What is the target, and how does the starting design sit on it? The target is the ribosome maturation factor RimM from a Bacteroidota bacterium, a protein that helps assemble the small ribosomal subunit. The sequence shown may be one domain of it.

Target sequence: METIPKNTCTKIGSIQKPHGINGDLSIRFQEQFYETLEKAGTIFLEIDGLLVPFFIAEEGVRFRTGDSAIVALEWVDSGEQARKLAGLSVYAKNDEIKNSENSLDLRMLEGFLLIDQRKNPIGTIGFIHDFSGNIVLEVNYHGKEIMIPFNEDFLISIDQGSKVLALNLPDGLLTLDDD

The binder is a 65-residue minibinder made of three helices, and it is the first parent sequence.

Starting binder sequence: MTFREIAELLDALQRRVIEAAKNGDDDKKLRKLVSKAFKLFFAYLNDGEEPDPEEVEEILDELNQ

Predicted complex (target, then binder):
């Protein structure tokens, strides 16, 4: 068998630099993964396209801000070892990422403008429904509420600054609501 | 031996450590094997040293006892 598949993990941040002389590492991570990192016993570093597991040591994770921390890893005991890990992407298992954190990420899309793959405006996202992992966007389209399935395969982009969500929508999806 | 084989070894050892912890075991032999595997890992990262296949096989043999 093999290393853990990357599609069962999510990138949460990256190693910045060594911290101190005993192998500790400075990391930056996306704020939505704060609780995931706080409770983690294991993280994964991407090296040569593979995810390599590291145990978080008893010293644990010492948060400095909502998006930065100092982490101690077992078997990483020197500044030289830590320096070799600088710049690597940090992953966590999807199983260890809470559903509420995923829901919060999707709920940030409420109020976003939905556009299609041709940049045609569709409408403003009102509510986001989660039917046992089936995500459905409730969008106001020409004065009618329509239900648009959300799948990562449809995702083109999320722009938080302009509050725009771009999806590759199947042809004819919007015409199904004419009835 | 390639870096992939070192990464696979570390993954296998990690799974055993997690399983032992569920049973309340602090397996000193297993932790010693993890230490050996990390030595091979850092030797590769530092100098591009591919591990001796016999050394990897010894770790795997002890893991499977």
């Amino acid at each position: 068998m093999e290393t853990i598949p990357k599609n069962t993990c999510t990138k949460i941040g990256s190693i910045q630099k060594p911290h101190g002389i005993n192998g500790d590492l400075s990391i930056r991570f996306q704020e939505q993964f704060y609780e995931t990192l706080e409770k983690a016993g294991t993280i994964f570093l991407e090296i040569d396209g593979l995810l390599v597991p590291f145990f978080i040591a008893e010293e644990g994770v010492r948060f400095r801000t909502g998006d930065s921390a100092i982490v101690a890893l077992e078997w990483v005991d020197s500044g030289e070892q830590a320096r070799k890990l600088a710049g690597l992407s940090v992953y966590a298992k999807n199983d260890e990422i809470k559903n509420s954190e995923n829901s919060l990420d999707l709920r940030m899309l409420e109020g976003f403008l939905l556009i299609d793959q041709r940049k045609n405006p569709i409408g403003t996202i009102g509510f986001i429904h989660d039917f046992s992992g089936n995500i459905v966007l409730e969008v106001n389209y020409h004065g009618k509420e329509i239900m648009i399935p959300f799948n990562e395969d449809f995702l083109i982009s999320i722009d938080q600054g302009s509050k725009v969500l771009a999806l590759n929508l199947p042809d004819g999806l919007l015409t199904l609501d004419d009835d | 031996m390639t870096f992939r084989e070192i990464a696979e070894l570390l993954d296998a050892l990690q799974r055993r450590v997690i399983e032992a912890a569920k049973n309340g075991d602090d397996d000193k032999k297993l932790r010693k094997l993890v230490s050996k595997a990390f030595k091979l890992f850092f030797a590769y990262l530092n100098d591009g040293e591919e591990p001796d296949p016999e050394e990897v096989e010894e770790i795997l043999d002890e893991l499977n006892q």

Every structure and every effect described here is computed, judged from predicted models of the binding interface; nothing has been measured.

In the starting model, helices 1 and 2 lie across the target. On helix 1, Phe3 and Arg4 meet the target strand around Ile47 to Val52, Glu8 and Asp11 face the loop at the target's N-terminus (Glu2 and Thr3), and Leu10, Gln14, Val17 and Ile18 run along Pro53 and Phe55. On helix 2, Arg31 forms a salt bridge with the target's Glu74, Val34, Ser35 and Phe38 gather around its Trp75, Phe41 reaches Ile47, Val52 and Phe54, and Phe42 and Asn46 approach the target helix that holds Gln81, Lys84 and Leu85.

Each variant below is compared with the parent sequence, meaning the best design so far.

### Variant 1: position 3

Does leucine in place of Phe3 raise binding? Phe3 sits near the start of helix 1, where its ring covers the target's Ile47, Asp48, Leu50 and Val52.

Result: It doesn't; predicted binding is lower, and the parent sequence stays. Leu3 still meets Ile47 and Asp48 but no longer reaches Leu50 or Val52, and the binder's Phe41 also loses Val52. The likely reason is size: leucine is smaller than phenylalanine and leaves part of this greasy strand uncovered.

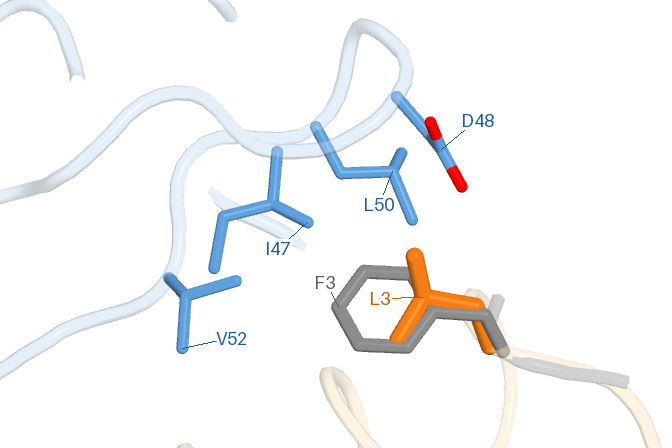
Close-up of leucine in place of Phe3, old side chain gray, new one orange, with the target's Ile47, Asp48, Leu50 and Val52 in blue. Dashes in these pictures mark polar contacts in a single prediction; a bond that most other predictions lack is treated as absent in the text.

### Variant 2: position 7

Does valine in place of Ala7 impair binding of this binder to the target? Ala7 is one helical turn after Phe3, and its small methyl group only grazes the target's Thr3, Leu50 and Val52.

Result: No, it improves predicted binding, and Val7 joins the parent sequence. Val7 makes proper contact with all three residues, though Phe3 gives up its touch on Val52. Two extra methyl groups probably fill space that alanine leaves open against a nonpolar surface.

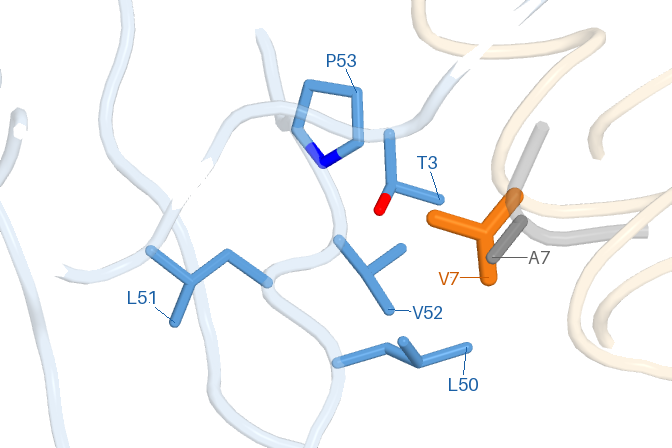
Close-up of valine in place of Ala7, with the target's Thr3, Leu50, Leu51, Val52 and Pro53.

### Variant 3: positions 3, 17 and 45

Would ordering histidine in place of Phe3, leucine in place of Val17 and isoleucine in place of Leu45, all together, give me a better binder than I have now? In the parent sequence Phe3 covers Ile47, Asp48 and Leu50, Val17 on helix 1 touches Phe55, and Leu45 near the end of helix 2 rests on Lys84.

Result: No, a far worse binder by prediction, and none of the three is kept. The model does not place the new side chains reliably against the target, so their contacts cannot be read. Histidine is more polar than phenylalanine and may suit this nonpolar strand badly, but the three changes are not separated here.

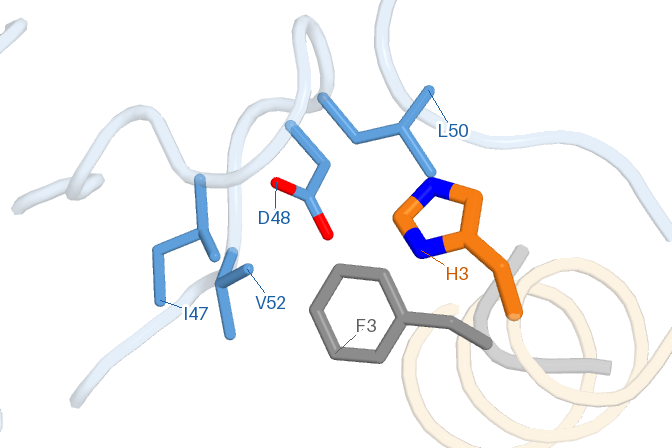
Close-up of histidine in place of Phe3, the variant laid onto the earlier design's pose, with the target's Ile47, Asp48, Leu50 and Val52.

### Variant 4: position 3

Would the variant with tyrosine in place of Phe3 be a stronger or a weaker candidate for binding the target? Phe3 still lies on Ile47, Asp48 and Leu50, and tyrosine keeps the aromatic ring while adding a hydroxyl group.

Result: Weaker, it seems, by prediction, and Phe3 stays. Tyr3 holds all three contacts and its side chain adds a hydrogen bond to the backbone of Ile47, so the contacts alone do not explain the drop. One possibility is that the hydroxyl gives up water for a bond that does not fully repay the cost.

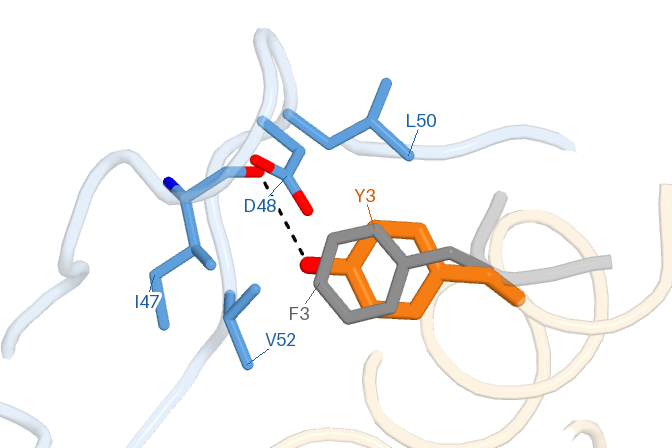
Close-up of tyrosine in place of Phe3, with the target's Ile47, Asp48, Leu50 and Val52.

### Variant 5: positions 3, 11 and 28

Give me a call on tyrosine in place of Phe3, valine in place of Asp11 and arginine in place of Lys28, made together: keep, cut, or indifferent? Phe3 has the contacts just described. Asp11, in the middle of helix 1, makes a side-chain hydrogen bond to the backbone of Ile4 and touches Pro53. Lys28, at the start of helix 2, has no steady contact with the target.

Result: Keep; predicted binding improves, and all three enter the parent sequence. Tyr3 makes the same contacts as in the previous variant, Val11 now lies against Ile4 and Pro53, and Arg28 still touches nothing steadily. Gln14 gains Phe44, while Ala12 loses Met1. Since tyrosine alone scores lower, the benefit presumably depends on one or both of its partners. Swapping a charged side chain for a nonpolar one beside Ile4 and Pro53 is a plausible source, though it is not tested alone.

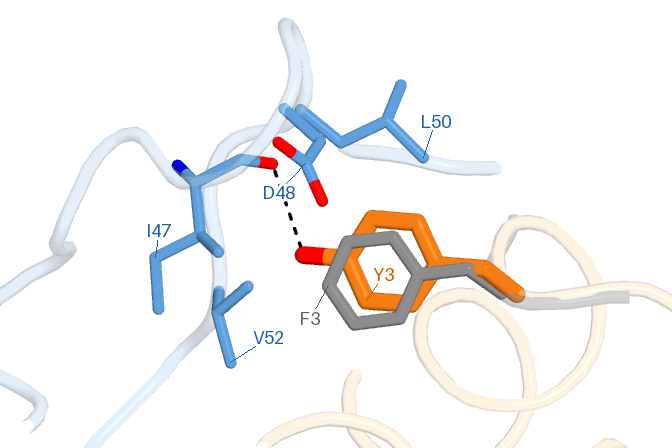
Close-up of tyrosine in place of Phe3 in the triple variant, with the target's Ile47, Asp48, Leu50 and Val52.

### Variant 6: position 38

Does leucine in place of Phe38 raise binding? Phe38 sits mid-helix 2, its ring against the target's Phe54 and Trp75.

Result: It doesn't; predicted binding falls by a large margin, and Phe38 stays. Leu38 still touches Phe54 and Trp75, Arg15 picks up a salt bridge with Glu2, and Phe42 gains Leu85. The list of contacts therefore does not account for the loss. A likely factor is that leucine offers no aromatic face to two aromatic neighbors.

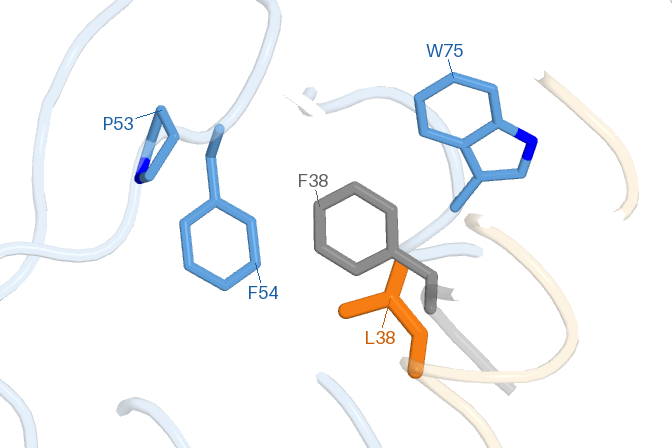
Close-up of leucine in place of Phe38, with the target's Pro53, Phe54 and Trp75.

### Variant 7: position 38

Does tryptophan in place of Phe38 impair binding of this binder to the target? The starting point is the same ring against Phe54 and Trp75, now exchanged for a larger aromatic one.

Result: Yes, predicted binding is strongly impaired, and Phe38 stays again. Trp38 touches more of the target, adding Val52 and Pro53 to Phe54 and Trp75. Elsewhere, however, Gln14 loses Phe44 and Arg31 loses its salt bridge with Glu74. The bulkier side chain probably fits only by disturbing its surroundings.

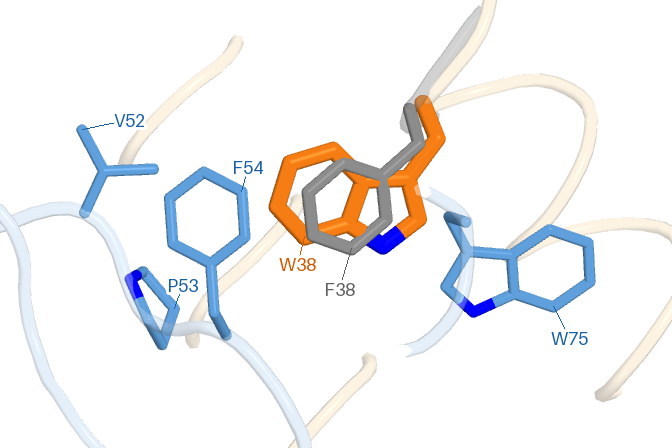
Close-up of tryptophan in place of Phe38, with the target's Val52, Pro53, Phe54 and Trp75.

### Variant 8: position 34

Would ordering phenylalanine in place of Val34 give me a better binder than I have now? Val34 is one turn before Phe38 on helix 2, and it touches only Trp75.

Result: Yes, a better binder by prediction, and Phe34 enters the parent sequence. The new ring reaches Pro53 and Phe55 as well as Trp75. Leu9 and Ala12 gain Met1, and Phe38 gains Val76, while Gln14 loses Phe44 and Phe42 loses Val76. A larger aromatic side chain likely suits this patch because it covers more nonpolar surface.

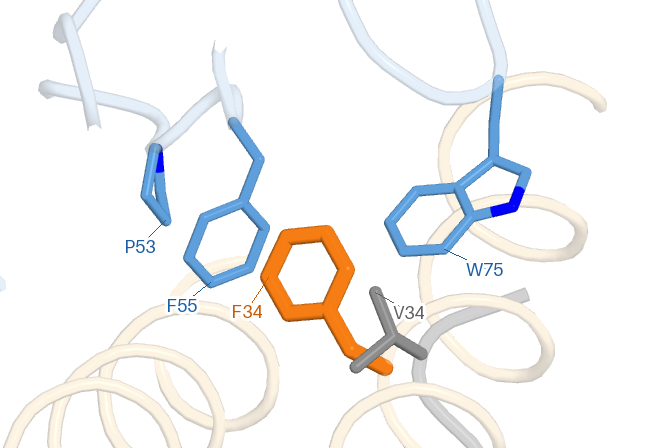
Close-up of phenylalanine in place of Val34, with the target's Pro53, Phe55 and Trp75.

### Variant 9: position 7

Would the variant with methionine in place of Val7 be a stronger or a weaker candidate for binding the target? Val7 lies against Leu50 and Val52, close to where Tyr3 bonds to Ile47.

Result: Weaker, it seems, by prediction, and Val7 stays. Met7 keeps Leu50 and Val52 and adds Ile47, but Tyr3 loses its hydrogen bond to Ile47 and its contacts with Ile47 and Asp48. The longer side chain probably takes up room that Tyr3 was using.

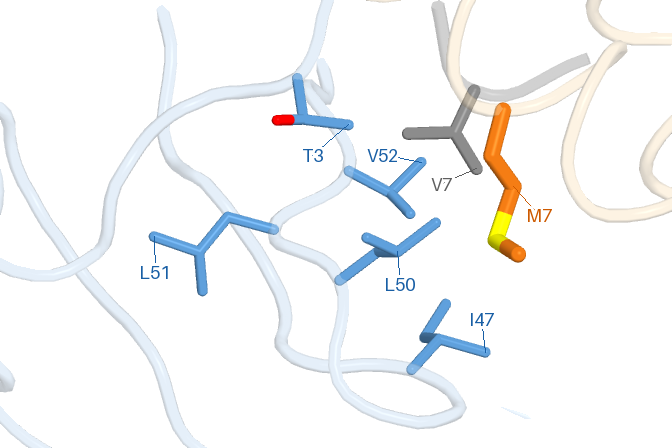
Close-up of methionine in place of Val7, with the target's Thr3, Ile47, Leu50, Leu51 and Val52.

### Variant 10: positions 8, 11 and 18

Give me a call on alanine in place of Glu8, phenylalanine in place of Val11 and leucine in place of Ile18, made together: keep, cut, or indifferent? All three are on helix 1. Glu8 touches Met1, Glu2 and Thr3, Val11 lies on Ile4 and Pro53, and Ile18 makes only marginal contact with Thr42 and Phe55.

Result: Indifferent; predicted binding is about flat, and the parent sequence is unchanged. Ala8 keeps Met1 and Glu2 but loses Thr3. Phe11 trades Pro53 for Thr3 and Phe44 while holding Ile4, Leu18 settles on Thr42, and Val7 gains Thr3. Gains and losses may simply cancel, and the separate effects remain unknown.

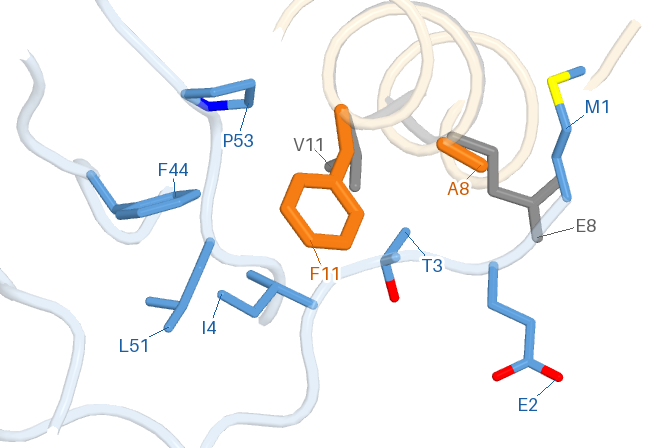
Close-up of phenylalanine in place of Val11 and alanine in place of Glu8, with the target's Met1, Glu2, Thr3, Ile4, Phe44, Leu51 and Pro53.

### Variant 11: position 38

Does leucine in place of Phe38 raise binding now that Phe34 is its neighbor? In this parent sequence Phe38 touches Phe54, Trp75 and Val76.

Result: It doesn't; predicted binding is about flat, and Phe38 is retained. Leu38 holds Phe54 and Trp75 but drops Val76. Arg31 gains Trp75, and Phe42 gains Phe54 and Val76 while losing Lys84; Phe41 loses Phe54. The same replacement is far more costly before Phe34 is present, so the added ring beside Trp75 may partly cover for the missing one.

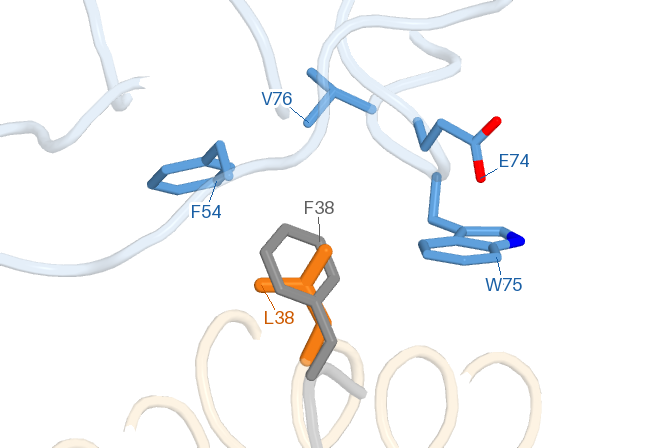
Close-up of leucine in place of Phe38 in the later parent sequence, with the target's Phe54, Glu74, Trp75 and Val76.

### Variant 12: position 35

Does lysine in place of Ser35 impair binding of this binder to the target? Ser35 is a small polar residue on helix 2 that touches Trp75.

Result: No; predicted binding is left about intact, with no gain to carry forward. Lys35 also touches Trp75, and no salt bridge appears with nearby Glu74. The carbon chain of lysine can probably rest against the tryptophan much as serine does, with little net change.

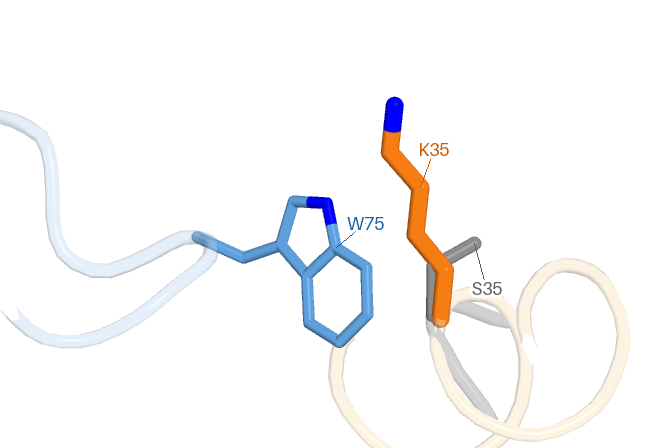
Close-up of lysine in place of Ser35, with the target's Trp75.

### Variant 13: position 18

Would ordering valine in place of Ile18 give me a better binder than I have now? Ile18, in the second half of helix 1, only skims Thr42 and Phe55.

Result: No, a roughly equivalent binder by prediction, and Ile18 stays. Val18 has no steady contact with the target. Trimming a side chain that contributes so little contact would be expected to matter little.

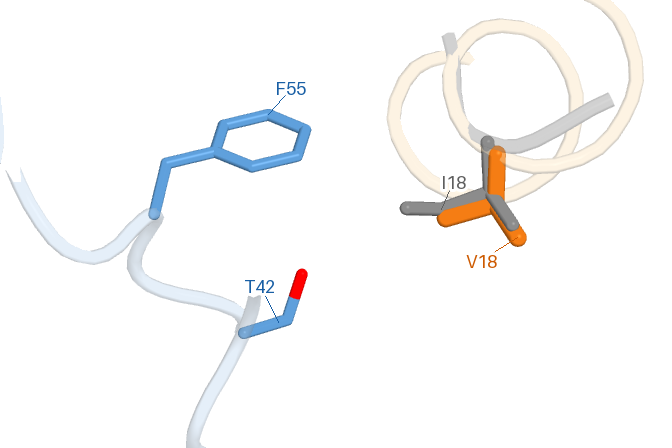
Close-up of valine in place of Ile18, with the target's Thr42 and Phe55.

### Variant 14: position 62

Would the variant with glutamine in place of Glu62 be a stronger or a weaker candidate for binding the target? Glu62 is on helix 3 and has no steady contact with the target.

Result: Neither; it seems about equivalent by prediction, and Glu62 stays. Gln62 makes no steady contact either. Removing a negative charge this far from the interface probably has little to act on.

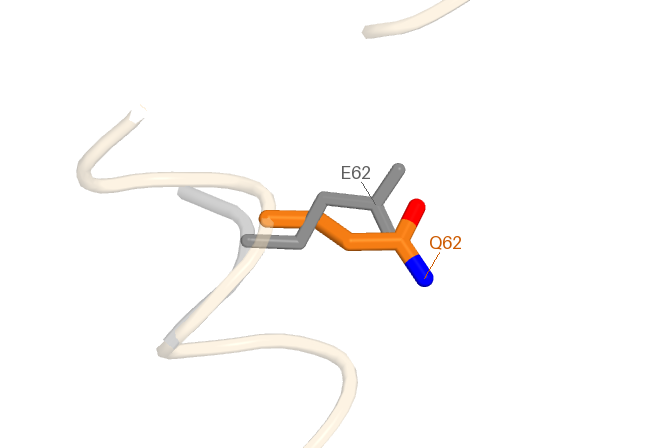
Close-up of glutamine in place of Glu62, with no target residue close enough to be drawn.

### Variant 15: positions 4, 17 and 34

Give me a call on histidine in place of Arg4, tyrosine in place of Val17 and asparagine in place of Phe34, made together: keep, cut, or indifferent? Arg4 hydrogen-bonds to Thr3 and lies on Thr3 and Leu50, Val17 touches Phe55, and Phe34 covers Pro53, Phe55 and Trp75.

Result: Cut; predicted binding worsens greatly, and the parent sequence stands. His4 keeps its packing but loses the hydrogen bond, Tyr17 still touches Phe55, and Asn34 retains only Trp75. Phe38 also loses Val76, and Phe42 loses Lys84. A small polar asparagine is a poor match for a nonpolar patch and may well contribute, but the blame cannot be divided among the three.

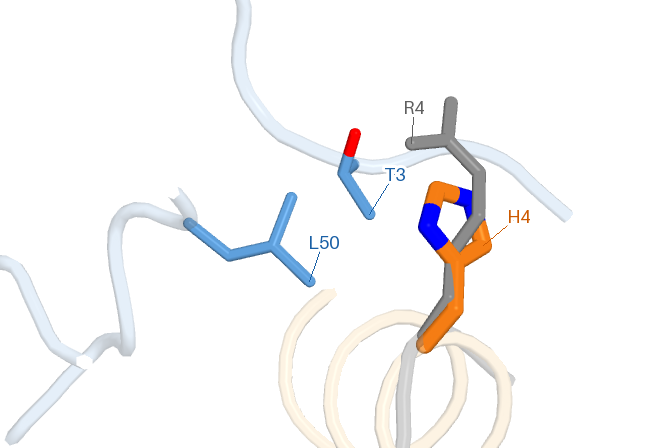
Close-up of histidine in place of Arg4, with the target's Thr3 and Leu50.

### Variant 16: positions 4, 55 and 60

Does the combination of valine in place of Arg4, aspartate in place of Glu55 and isoleucine in place of Leu60 raise binding? Arg4 has its hydrogen bond to Thr3 and its packing on Thr3 and Leu50. On helix 3, Glu55 touches nothing steadily, and Leu60 rests on Met1.

Result: It doesn't; predicted binding is about flat, and nothing is carried forward. Val4 only grazes Thr3 and Leu50, Asp55 remains without steady contact, Ile60 keeps Met1, and Phe41 loses Phe54. Arginine's hydrogen bond may be worth little overall, since a charged side chain must give up water to make it.

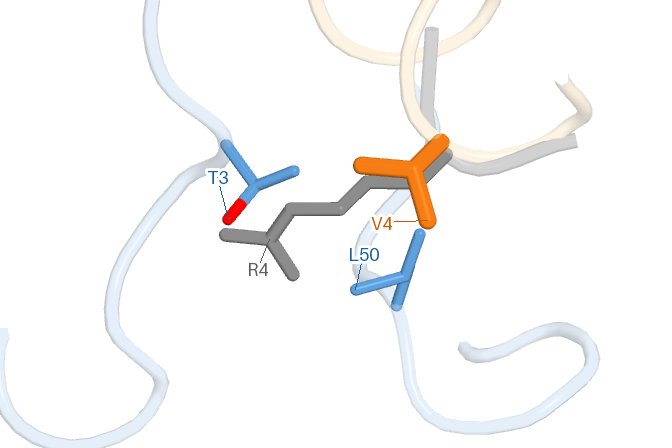
Close-up of valine in place of Arg4, with the target's Thr3 and Leu50.

### Variant 17: position 10

Does valine in place of Leu10 impair binding of this binder to the target? Leu10 is in the middle of helix 1, resting on Pro53.

Result: Yes, predicted binding is impaired, and Leu10 stays. Val10 still touches Pro53, but the helix 2 contacts shift: Phe34 loses Pro53, Phe38 loses Val76 and Phe41 loses Phe54, while Phe42 gains Phe54 and Val76. The shorter side chain probably fills the space less well, and its neighbors resettle.

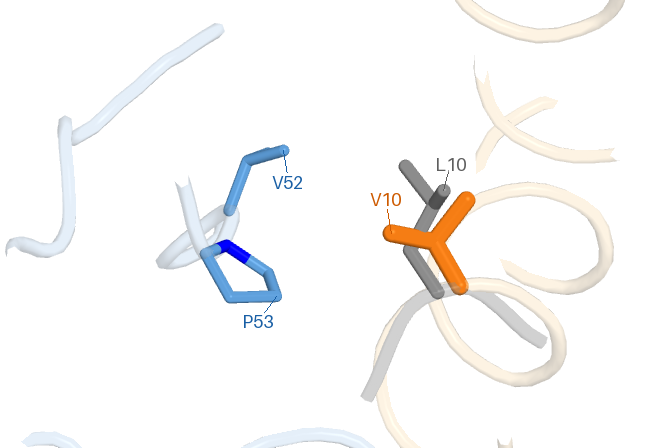
Close-up of valine in place of Leu10, with the target's Val52 and Pro53.

### Variant 18: position 60

Would ordering isoleucine in place of Leu60 give me a better binder than I have now? Leu60, on helix 3, touches the target only at Met1.

Result: No, an approximately equivalent binder by prediction, and Leu60 stays. Ile60 has no steady contact with the target. Losing a single contact at the edge of the interface would be expected to cost little.

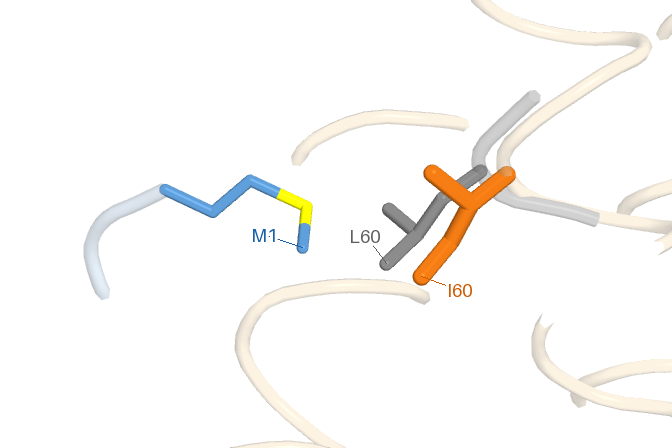
Close-up of isoleucine in place of Leu60, with the target's Met1.

### The best design and what the target wants

Which design comes out best? It is the parent sequence set by variant 8, carrying Tyr3, Val7, Val11, Arg28 and Phe34. Its predicted binding is far better than that of the starting design.

Final binder sequence: MTYREIVELLVALQRRVIEAAKNGDDDRKLRKLFSKAFKLFFAYLNDGEEPDPEEVEEILDELNQ

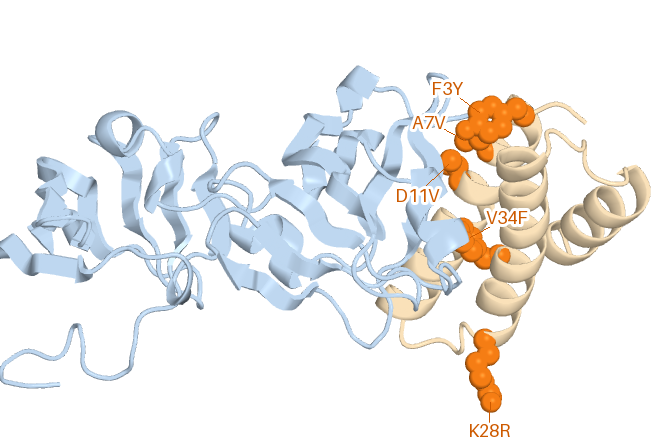
The whole final complex, target pale blue and binder pale orange, with the side chains that differ from the start shown as orange spheres.

Which positions carry the interface, and what does each need? The predictions favor nonpolar side chains of the right size on helices 1 and 2, set against the target's strand residues and Trp75. Position 3 favors an aromatic ring over leucine. Tyrosine there is accepted only alongside Val11 and Arg28, and restoring phenylalanine in that setting is untested. Position 7 wants valine, with alanine too small and methionine too long. Position 10 prefers leucine to valine. Valine at position 11 belongs to a successful combination, but its own share is unproven.

On helix 2, position 34 favors phenylalanine over valine, to cover Pro53, Phe55 and Trp75. Position 38 favors phenylalanine clearly while Val34 is present; once Phe34 is in place, leucine does about as well. Tryptophan at 38 is strongly disfavored in the one setting where it is tried.

Where is there freedom? Positions 18, 35, 60 and 62 tolerate the single replacements tried, which makes them reasonable places to adjust other properties. Arg4 may be similarly flexible, though valine there is tested only in company.

What should be avoided? The predictions warn against shrinking the nonpolar side chains at positions 3 and 10, and against oversized ones that displace good neighbors. They also give reason for caution about polar residues in the nonpolar patches, although histidine at 3 and asparagine at 34 appear only in combinations. Counting contacts is not enough: an added hydrogen bond or a wider reach can still accompany weaker predicted binding.